User: The target is a DUF1016 domain-containing protein from Gammaproteobacteria.

Target sequence: MSLMTTENTFTTEIIELVHNTKQRMAVAVNAELTMLYWHIGNRINQHILQGERAEYSEEVIRMLSERLTEQFGKGWSKRNLNYMTQFTTTFPEFQIMQLCNH

Starting nanobody, numbered sequentially along the chain: EVQLLESGGGLVQPGGSLRLSCAASGFTISDYAMSWVRQAPGKGPEWVSGIAAGTGNTQYADSVKGRFTISRDNSKNTLYLQMNSLRAEDTAVYYCARVSGPEGGQGWNPFYRGQGTLVTVSS

Predicted starting complex, target first:
Amino acid sequence: MSLMTTENTFTTEIIELVHNTKQRMAVAVNAELTMLYWHIGNRINQHILQGERAEYSEEVIRMLSERLTEQFGKGWSKRNLNYMTQFTTTFPEFQIMQLCNH
Amino acid sequence: EVQLLESGGGLVQPGGSLRLSCAASGFTISDYAMSWVRQAPGKGPEWVSGIAAGTGNTQYADSVKGRFTISRDNSKNTLYLQMNSLRAEDTAVYYCARVSGPEGGQGWNPFYRGQGTLVTVSS
């Protein structure tokens, strides 16, 4: 095996270690964020069930979006929060827990 | 850019079969939990089936168990739904969804990305 072939094998092994580690981290983070978003959507839906008007629902989501954006930055738009509420009504909690469990 | 492109829908008689496809781009499909979600006319979205990141463990709604099979082909970065023994109540637009959200708030649309593919089950 030539020196160039040995260095290519060595480099490839390091690259695979980096990729495999990044993949495991991405899966774990995505699982945690998925459950977070599900619970946020669920809690929003529970809160909104207290109101009688569509204007109440939109006001709740708008105010929440502003407060979460202030606290946590990008990713908390009204559109994203509405996606979280749809997510919760579409996906049963048990099924999401099974899909995200490592 | 994350994109999901559903295809394979159509008109089929009760008892028939269809295979739906979802071509994914902008991410590696096996890194995320993936699902099929359907929306019948005048109804809200309904989760149909999911496949876990990594392991590939599958889950099904009770209404489709034994009739539908979710799978993925990692070499093609594509998700599938094999639908057998179709019924009129399976009529819906079927959406492919990445179930996981990315870190840092990226990819905040957790359950569909495309326009879907229409499945109509009618005599």

Expert: The structures and effects described here are computed predictions, and none is verified by measurement.

User: What does S100→A in the nanobody do to binding?

Expert: Nothing notable; predicted binding holds steady. In CDR3, serine rests against the target's N30, whereas alanine only grazes the target's T34. The binder's D31 gains a backbone hydrogen bond to N30, but with no net benefit, so the starting design remains the current lead.

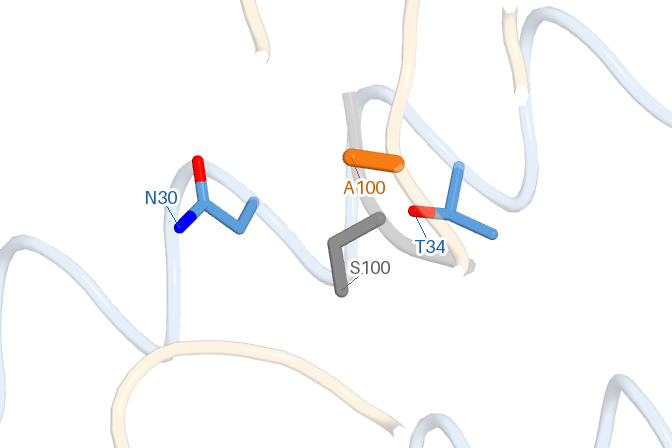
S100→A, with the old side chain in gray, the new one in orange, and target residues N30 and T34 in blue. In every panel, a dashed line is a polar contact in that particular model; a bond that most other predictions lack is treated as absent in the text.

User: What is the expected affinity change for the V99→I variant?

Expert: None to speak of. This CDR3 valine lies against the target's F87 and F91 and makes a backbone hydrogen bond to its T34. Isoleucine keeps both aromatic contacts, trades that bond for packing and reaches target I96, while binder W108 gains a backbone hydrogen bond to target N80. The extra bulk brings no evident advantage.

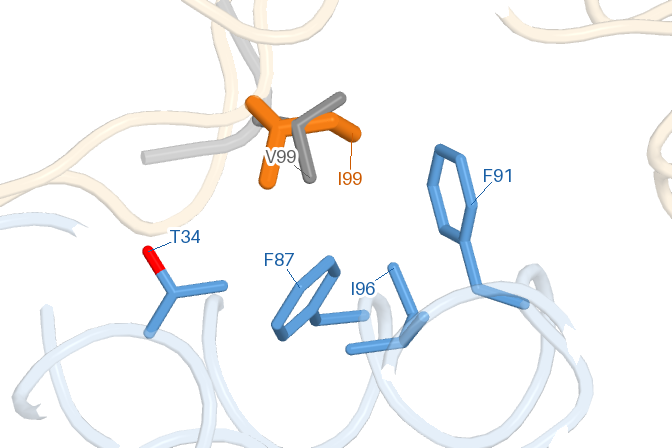
V99→I with target residues T34, F87, F91 and I96.

User: After the A52→K mutation, does predicted binding go down?

Expert: No, it stays level. Both residues at this CDR2 position touch the target's L99, and lysine adds a hydrogen bond to the backbone of target N101. The cost of holding a long, flexible side chain in place may cancel that gain.

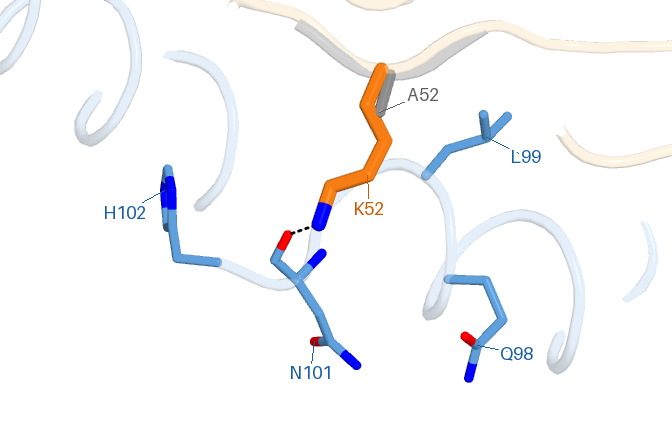
A52→K beside target residues Q98, L99, N101 and H102.

User: What does E103→D do to binding?

Expert: Modelled binding is essentially unchanged. Neither acidic residue makes lasting contact with the target from this CDR3 position, which probably explains why shortening the side chain matters little. Elsewhere, binder D31 picks up a backbone hydrogen bond to target N30.

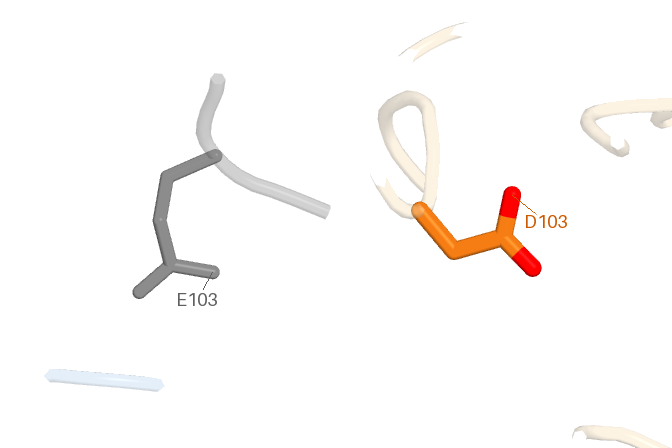
E103→D, with the old binder overlaid on the new pose and no target residue near enough to draw.

User: What affinity change is expected for Q59→Y?

Expert: No appreciable one. Glutamine in CDR2 sits against the target's Q98 and L99. Tyrosine keeps both contacts and hydrogen-bonds to the Q98 backbone, and binder A33 now meets L99 too. There is room for a ring, but the added contacts do not displace the current lead.

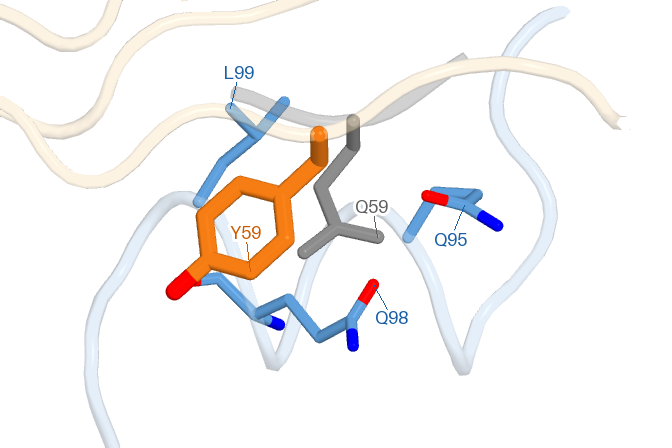
Q59→Y alongside target residues Q95, Q98 and L99.

User: Does predicted binding drop after Y32→I?

Expert: No, it stays about the same. The CDR1 tyrosine leans on the target's N30, which isoleucine hardly reaches. The binder's framework V37 also loses contact with target T90 and F91. Even so, the aromatic ring seems dispensable in this design.

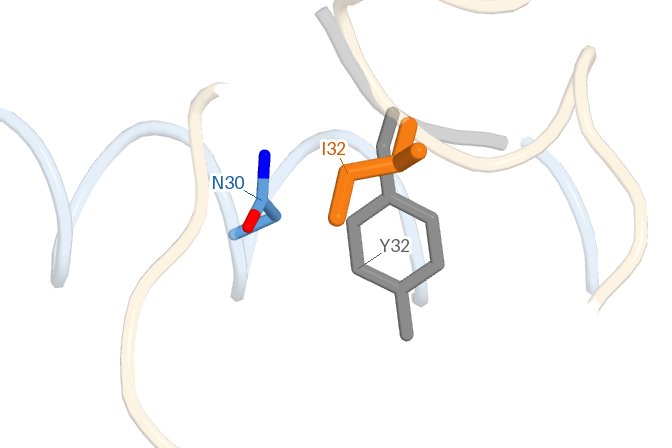
Y32→I next to target residue N30.

User: What does V99→T do to binding?

Expert: Predicted binding holds steady. Threonine has much the same shape as valine and still meets the target's F87 and F91, though the backbone hydrogen bond to its T34 goes. Binder W108 gains contact with F87, while binder V37 loses target T90. Position 99 apparently need not be purely hydrophobic.

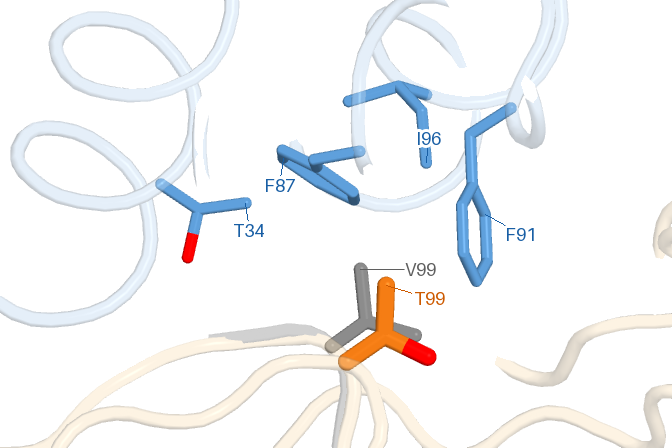
V99→T with target residues T34, F87, F91 and I96.

User: What is the expected affinity change for W108→E?

Expert: Next to none. The CDR3 tryptophan lies against the target's Y83, whereas glutamate only brushes its G75 and N80. That a charged residue can replace so large a ring suggests that this contact contributes little.

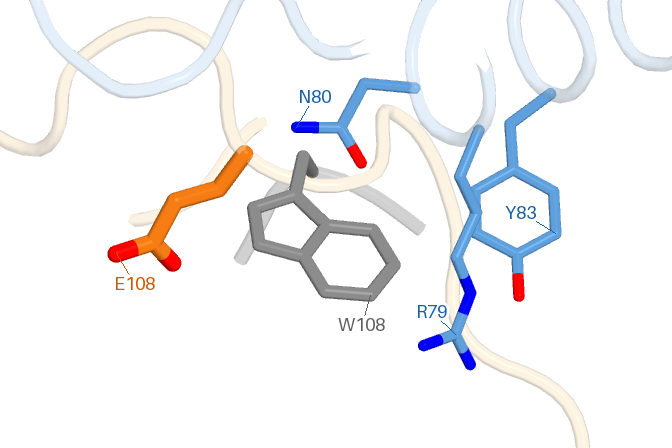
W108→E near target residues R79, N80 and Y83.

User: After D31→L, does predicted binding go down?

Expert: No, it goes up instead. Aspartate in CDR1 hydrogen-bonds to the target's Q23. Leucine settles against Q23 and A26 on that helix and makes a backbone hydrogen bond to target N30. The same bond appears in earlier variants without benefit, so nonpolar packing on the helix is the likelier source of the gain. D31→L becomes the current lead.

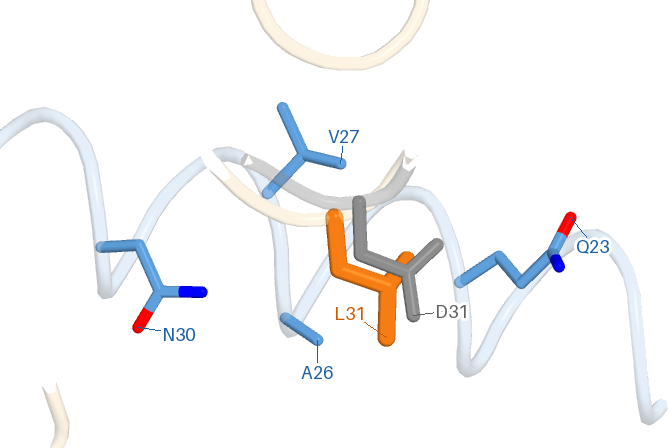
D31→L with target residues Q23, A26, V27 and N30.

User: What does S100→A do to binding now that L31 is in place?

Expert: Again, nothing notable is predicted. In the current lead, serine both touches and hydrogen-bonds to the target's T34. Alanine keeps only the packing, while binder P110 gains contacts with target Y37 and M84. The hydroxyl seems replaceable here, but with nothing gained, serine stays.

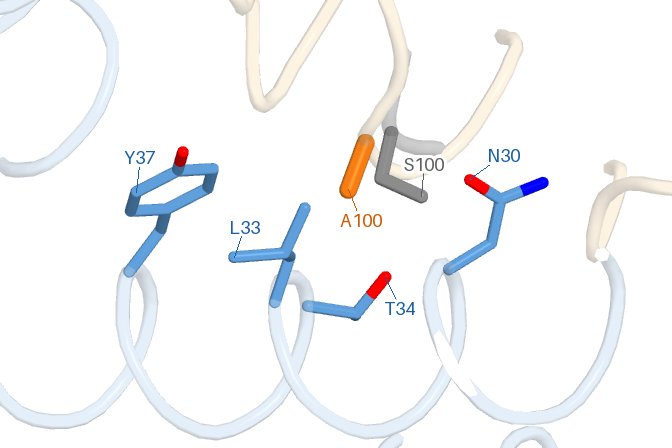
S100→A with target residues N30, L33, T34 and Y37.

User: What is the expected affinity change for the G107→A variant?

Expert: An increase. The contacts do not explain it: this CDR3 glycine only skims the target's Y83, and alanine only skims its N80. Alanine allows fewer backbone conformations and might steady the loop, though that is conjecture. The current lead is now D31→L/G107→A.

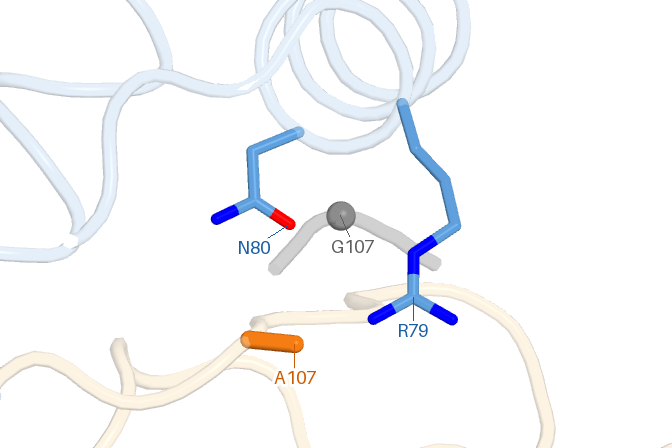
G107→A near target residues R79 and N80, with the old binder overlaid on the new pose.

User: Does predicted binding fall after S100→D?

Expert: Yes, it falls. Serine now fits against the target's N30 and T34, bonding to T34 through both backbone and side chain. Aspartate retains only a glancing contact with T34. Since alanine is tolerated in earlier leads, the added size or charge is a likelier cause than the missing hydroxyl.

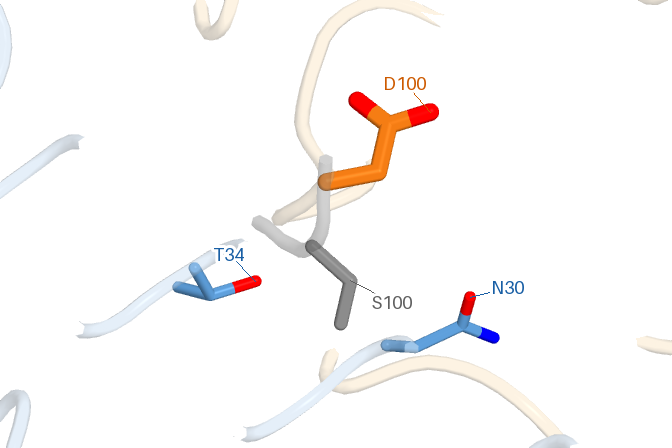
S100→D beside target residues N30 and T34.

User: What does A53→H do to binding?

Expert: It weakens predicted binding. Both residues at this CDR2 position meet the target's V27, and binder L31 even gains contact with V27, so the contacts offer no clear reason. A larger, more polar ring may suit this nonpolar spot less well than a methyl group.

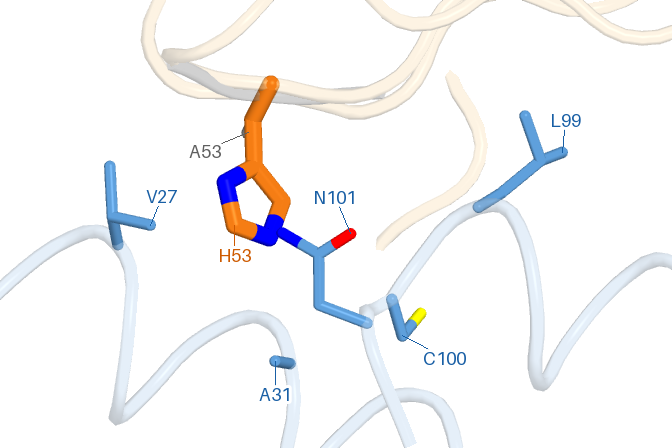
A53→H with target residues V27, A31, L99, C100 and N101.

User: What affinity change is expected for P110→K?

Expert: A large decrease. The CDR3 proline nestles against the target's Y83 and F87, and lysine keeps only F87. The losses spread: binder V37 parts from target F91, and binder W47 and F111 from target T90. Proline's compact, rigid ring probably suits the aromatic surface and holds the loop in position, which a flexible, charged lysine would do poorly.

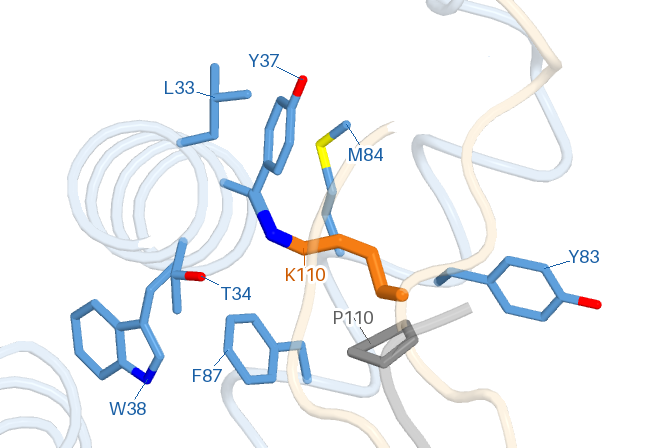
P110→K among target residues including Y37, Y83, M84 and F87.

User: After G101→A, does modelled binding go down?

Expert: Yes, it goes down. This CDR3 glycine makes a backbone hydrogen bond to the target's T34. Alanine exchanges it for packing on target L33 and Y37, and binder L31 loses its backbone bond to target N30. Glycine may let the loop approach the helix in a way that even a methyl group disturbs.

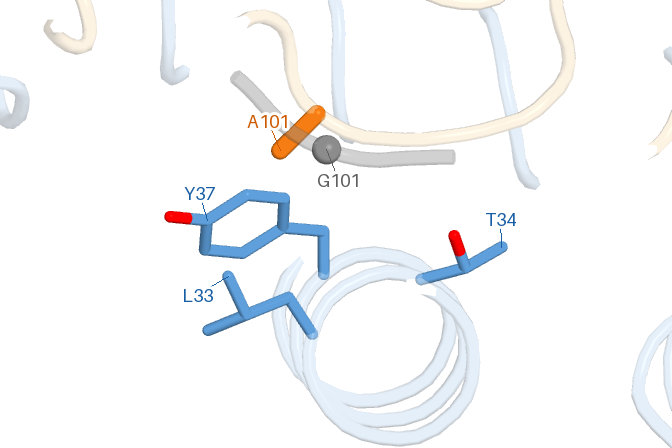
G101→A beside target residues L33, T34 and Y37.

User: What does S100→L do to binding?

Expert: It is predicted to weaken binding. Leucine keeps contact with the target's N30 but gives up serine's packing and hydrogen bonds with target T34. With both a charged and a nonpolar replacement faring worse, and alanine neutral earlier, small size looks like the main requirement.

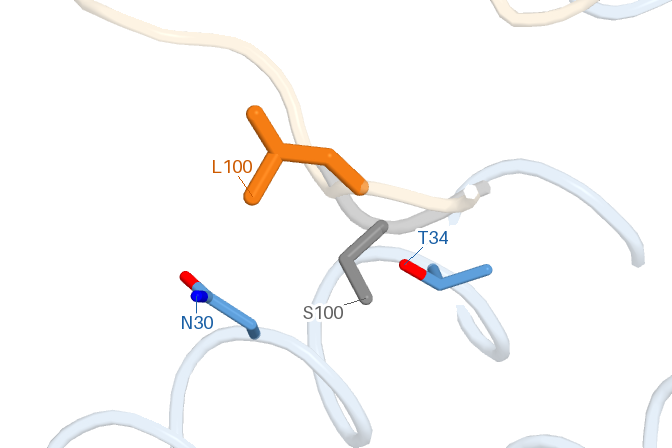
S100→L next to target residues N30 and T34.

User: What is the expected affinity change for P102→V?

Expert: A decrease. Direct contact is faint either way: this CDR3 proline grazes the target's L33 and Y37, and valine its N30 and L33. Farther off, binder W47 loses target T90 and binder F111 loses target Q86. Proline may therefore matter mainly by shaping the loop.

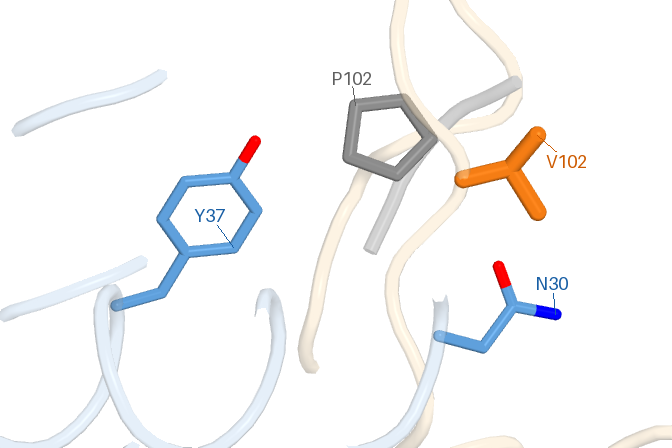
P102→V near target residues N30 and Y37.

User: Does predicted binding go down after V99→G?

Expert: No, it rises. Glycine gives up valine's contacts with the target's F87 and F91 and only brushes its T34. Binder W108 also loses target Y37 and M84, and binder F111 loses F87, but binder S100 gains target L33 and Y37. Valine, isoleucine and threonine all branch near the backbone and perform alike, so glycine may free the loop to settle against the helix. The current lead becomes D31→L/V99→G/G107→A.

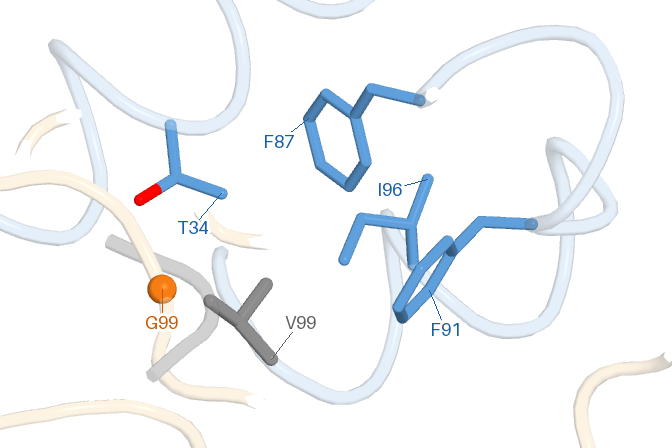
V99→G with target residues T34, F87, F91 and I96.

User: What does E103→M do to binding?

Expert: It weakens computed binding. Glutamate has no stable contact, whereas methionine reaches the target's Y37, G75, W76 and M84. Binder L31 gains target A26 and binder F111 regains target F87, while binder S100 loses target L33. These contacts do not readily explain the decline, though drawing position 103 onto the target might strain the loop.

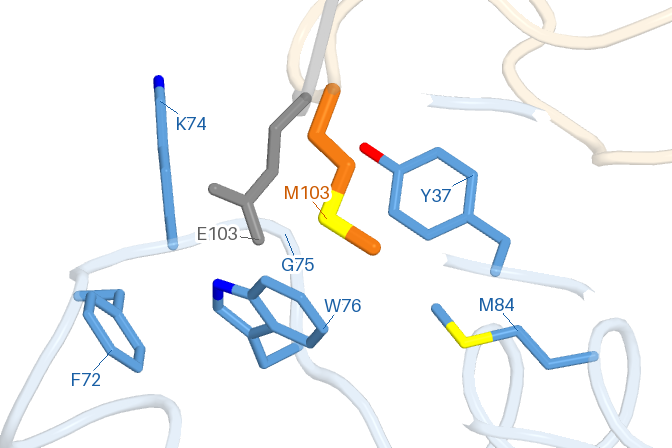
E103→M among target residues including Y37, G75, W76 and M84.

User: Which design is best overall?

Expert: D31→L/V99→G/G107→A, which is predicted to bind far better than the start, with moderate confidence in its modelled interface.

Its sequence: EVQLLESGGGLVQPGGSLRLSCAASGFTISLYAMSWVRQAPGKGPEWVSGIAAGTGNTQYADSVKGRFTISRDNSKNTLYLQMNSLRAEDTAVYYCARGSGPEGGQAWNPFYRGQGTLVTVSS

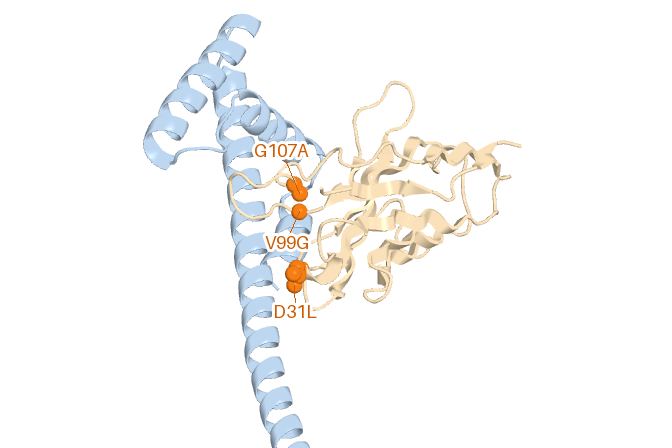
The whole final complex, with the target in pale blue, the binder in pale orange and the side chains that differ from the start as orange spheres.

User: What does this target want from a binder?

Expert: The predictions favor a close fit to two mostly helical surfaces. Along the target's Q23 to Y37 stretch, they favor leucine over aspartate at binder position 31, a small alanine at 53, and a compact CDR3 run of G99, S100, G101 and P102 that brings the backbone within hydrogen-bonding reach of target T34.

On the target's Y83 to L99 surface, they favor keeping binder P110 against target F87, with framework V37 and W47 covering target T90 and F91, although no variant changes those framework residues. Alanine is preferred to glycine at binder position 107, while positions 32, 52, 59 and 108 each tolerate the one replacement tried.

The predictions argue against larger side chains at binder positions 53, 100 and 101, valine at 102, methionine at 103 and, above all, lysine at 110. A CDR3 shaped to fit appears to count for more than added contacts.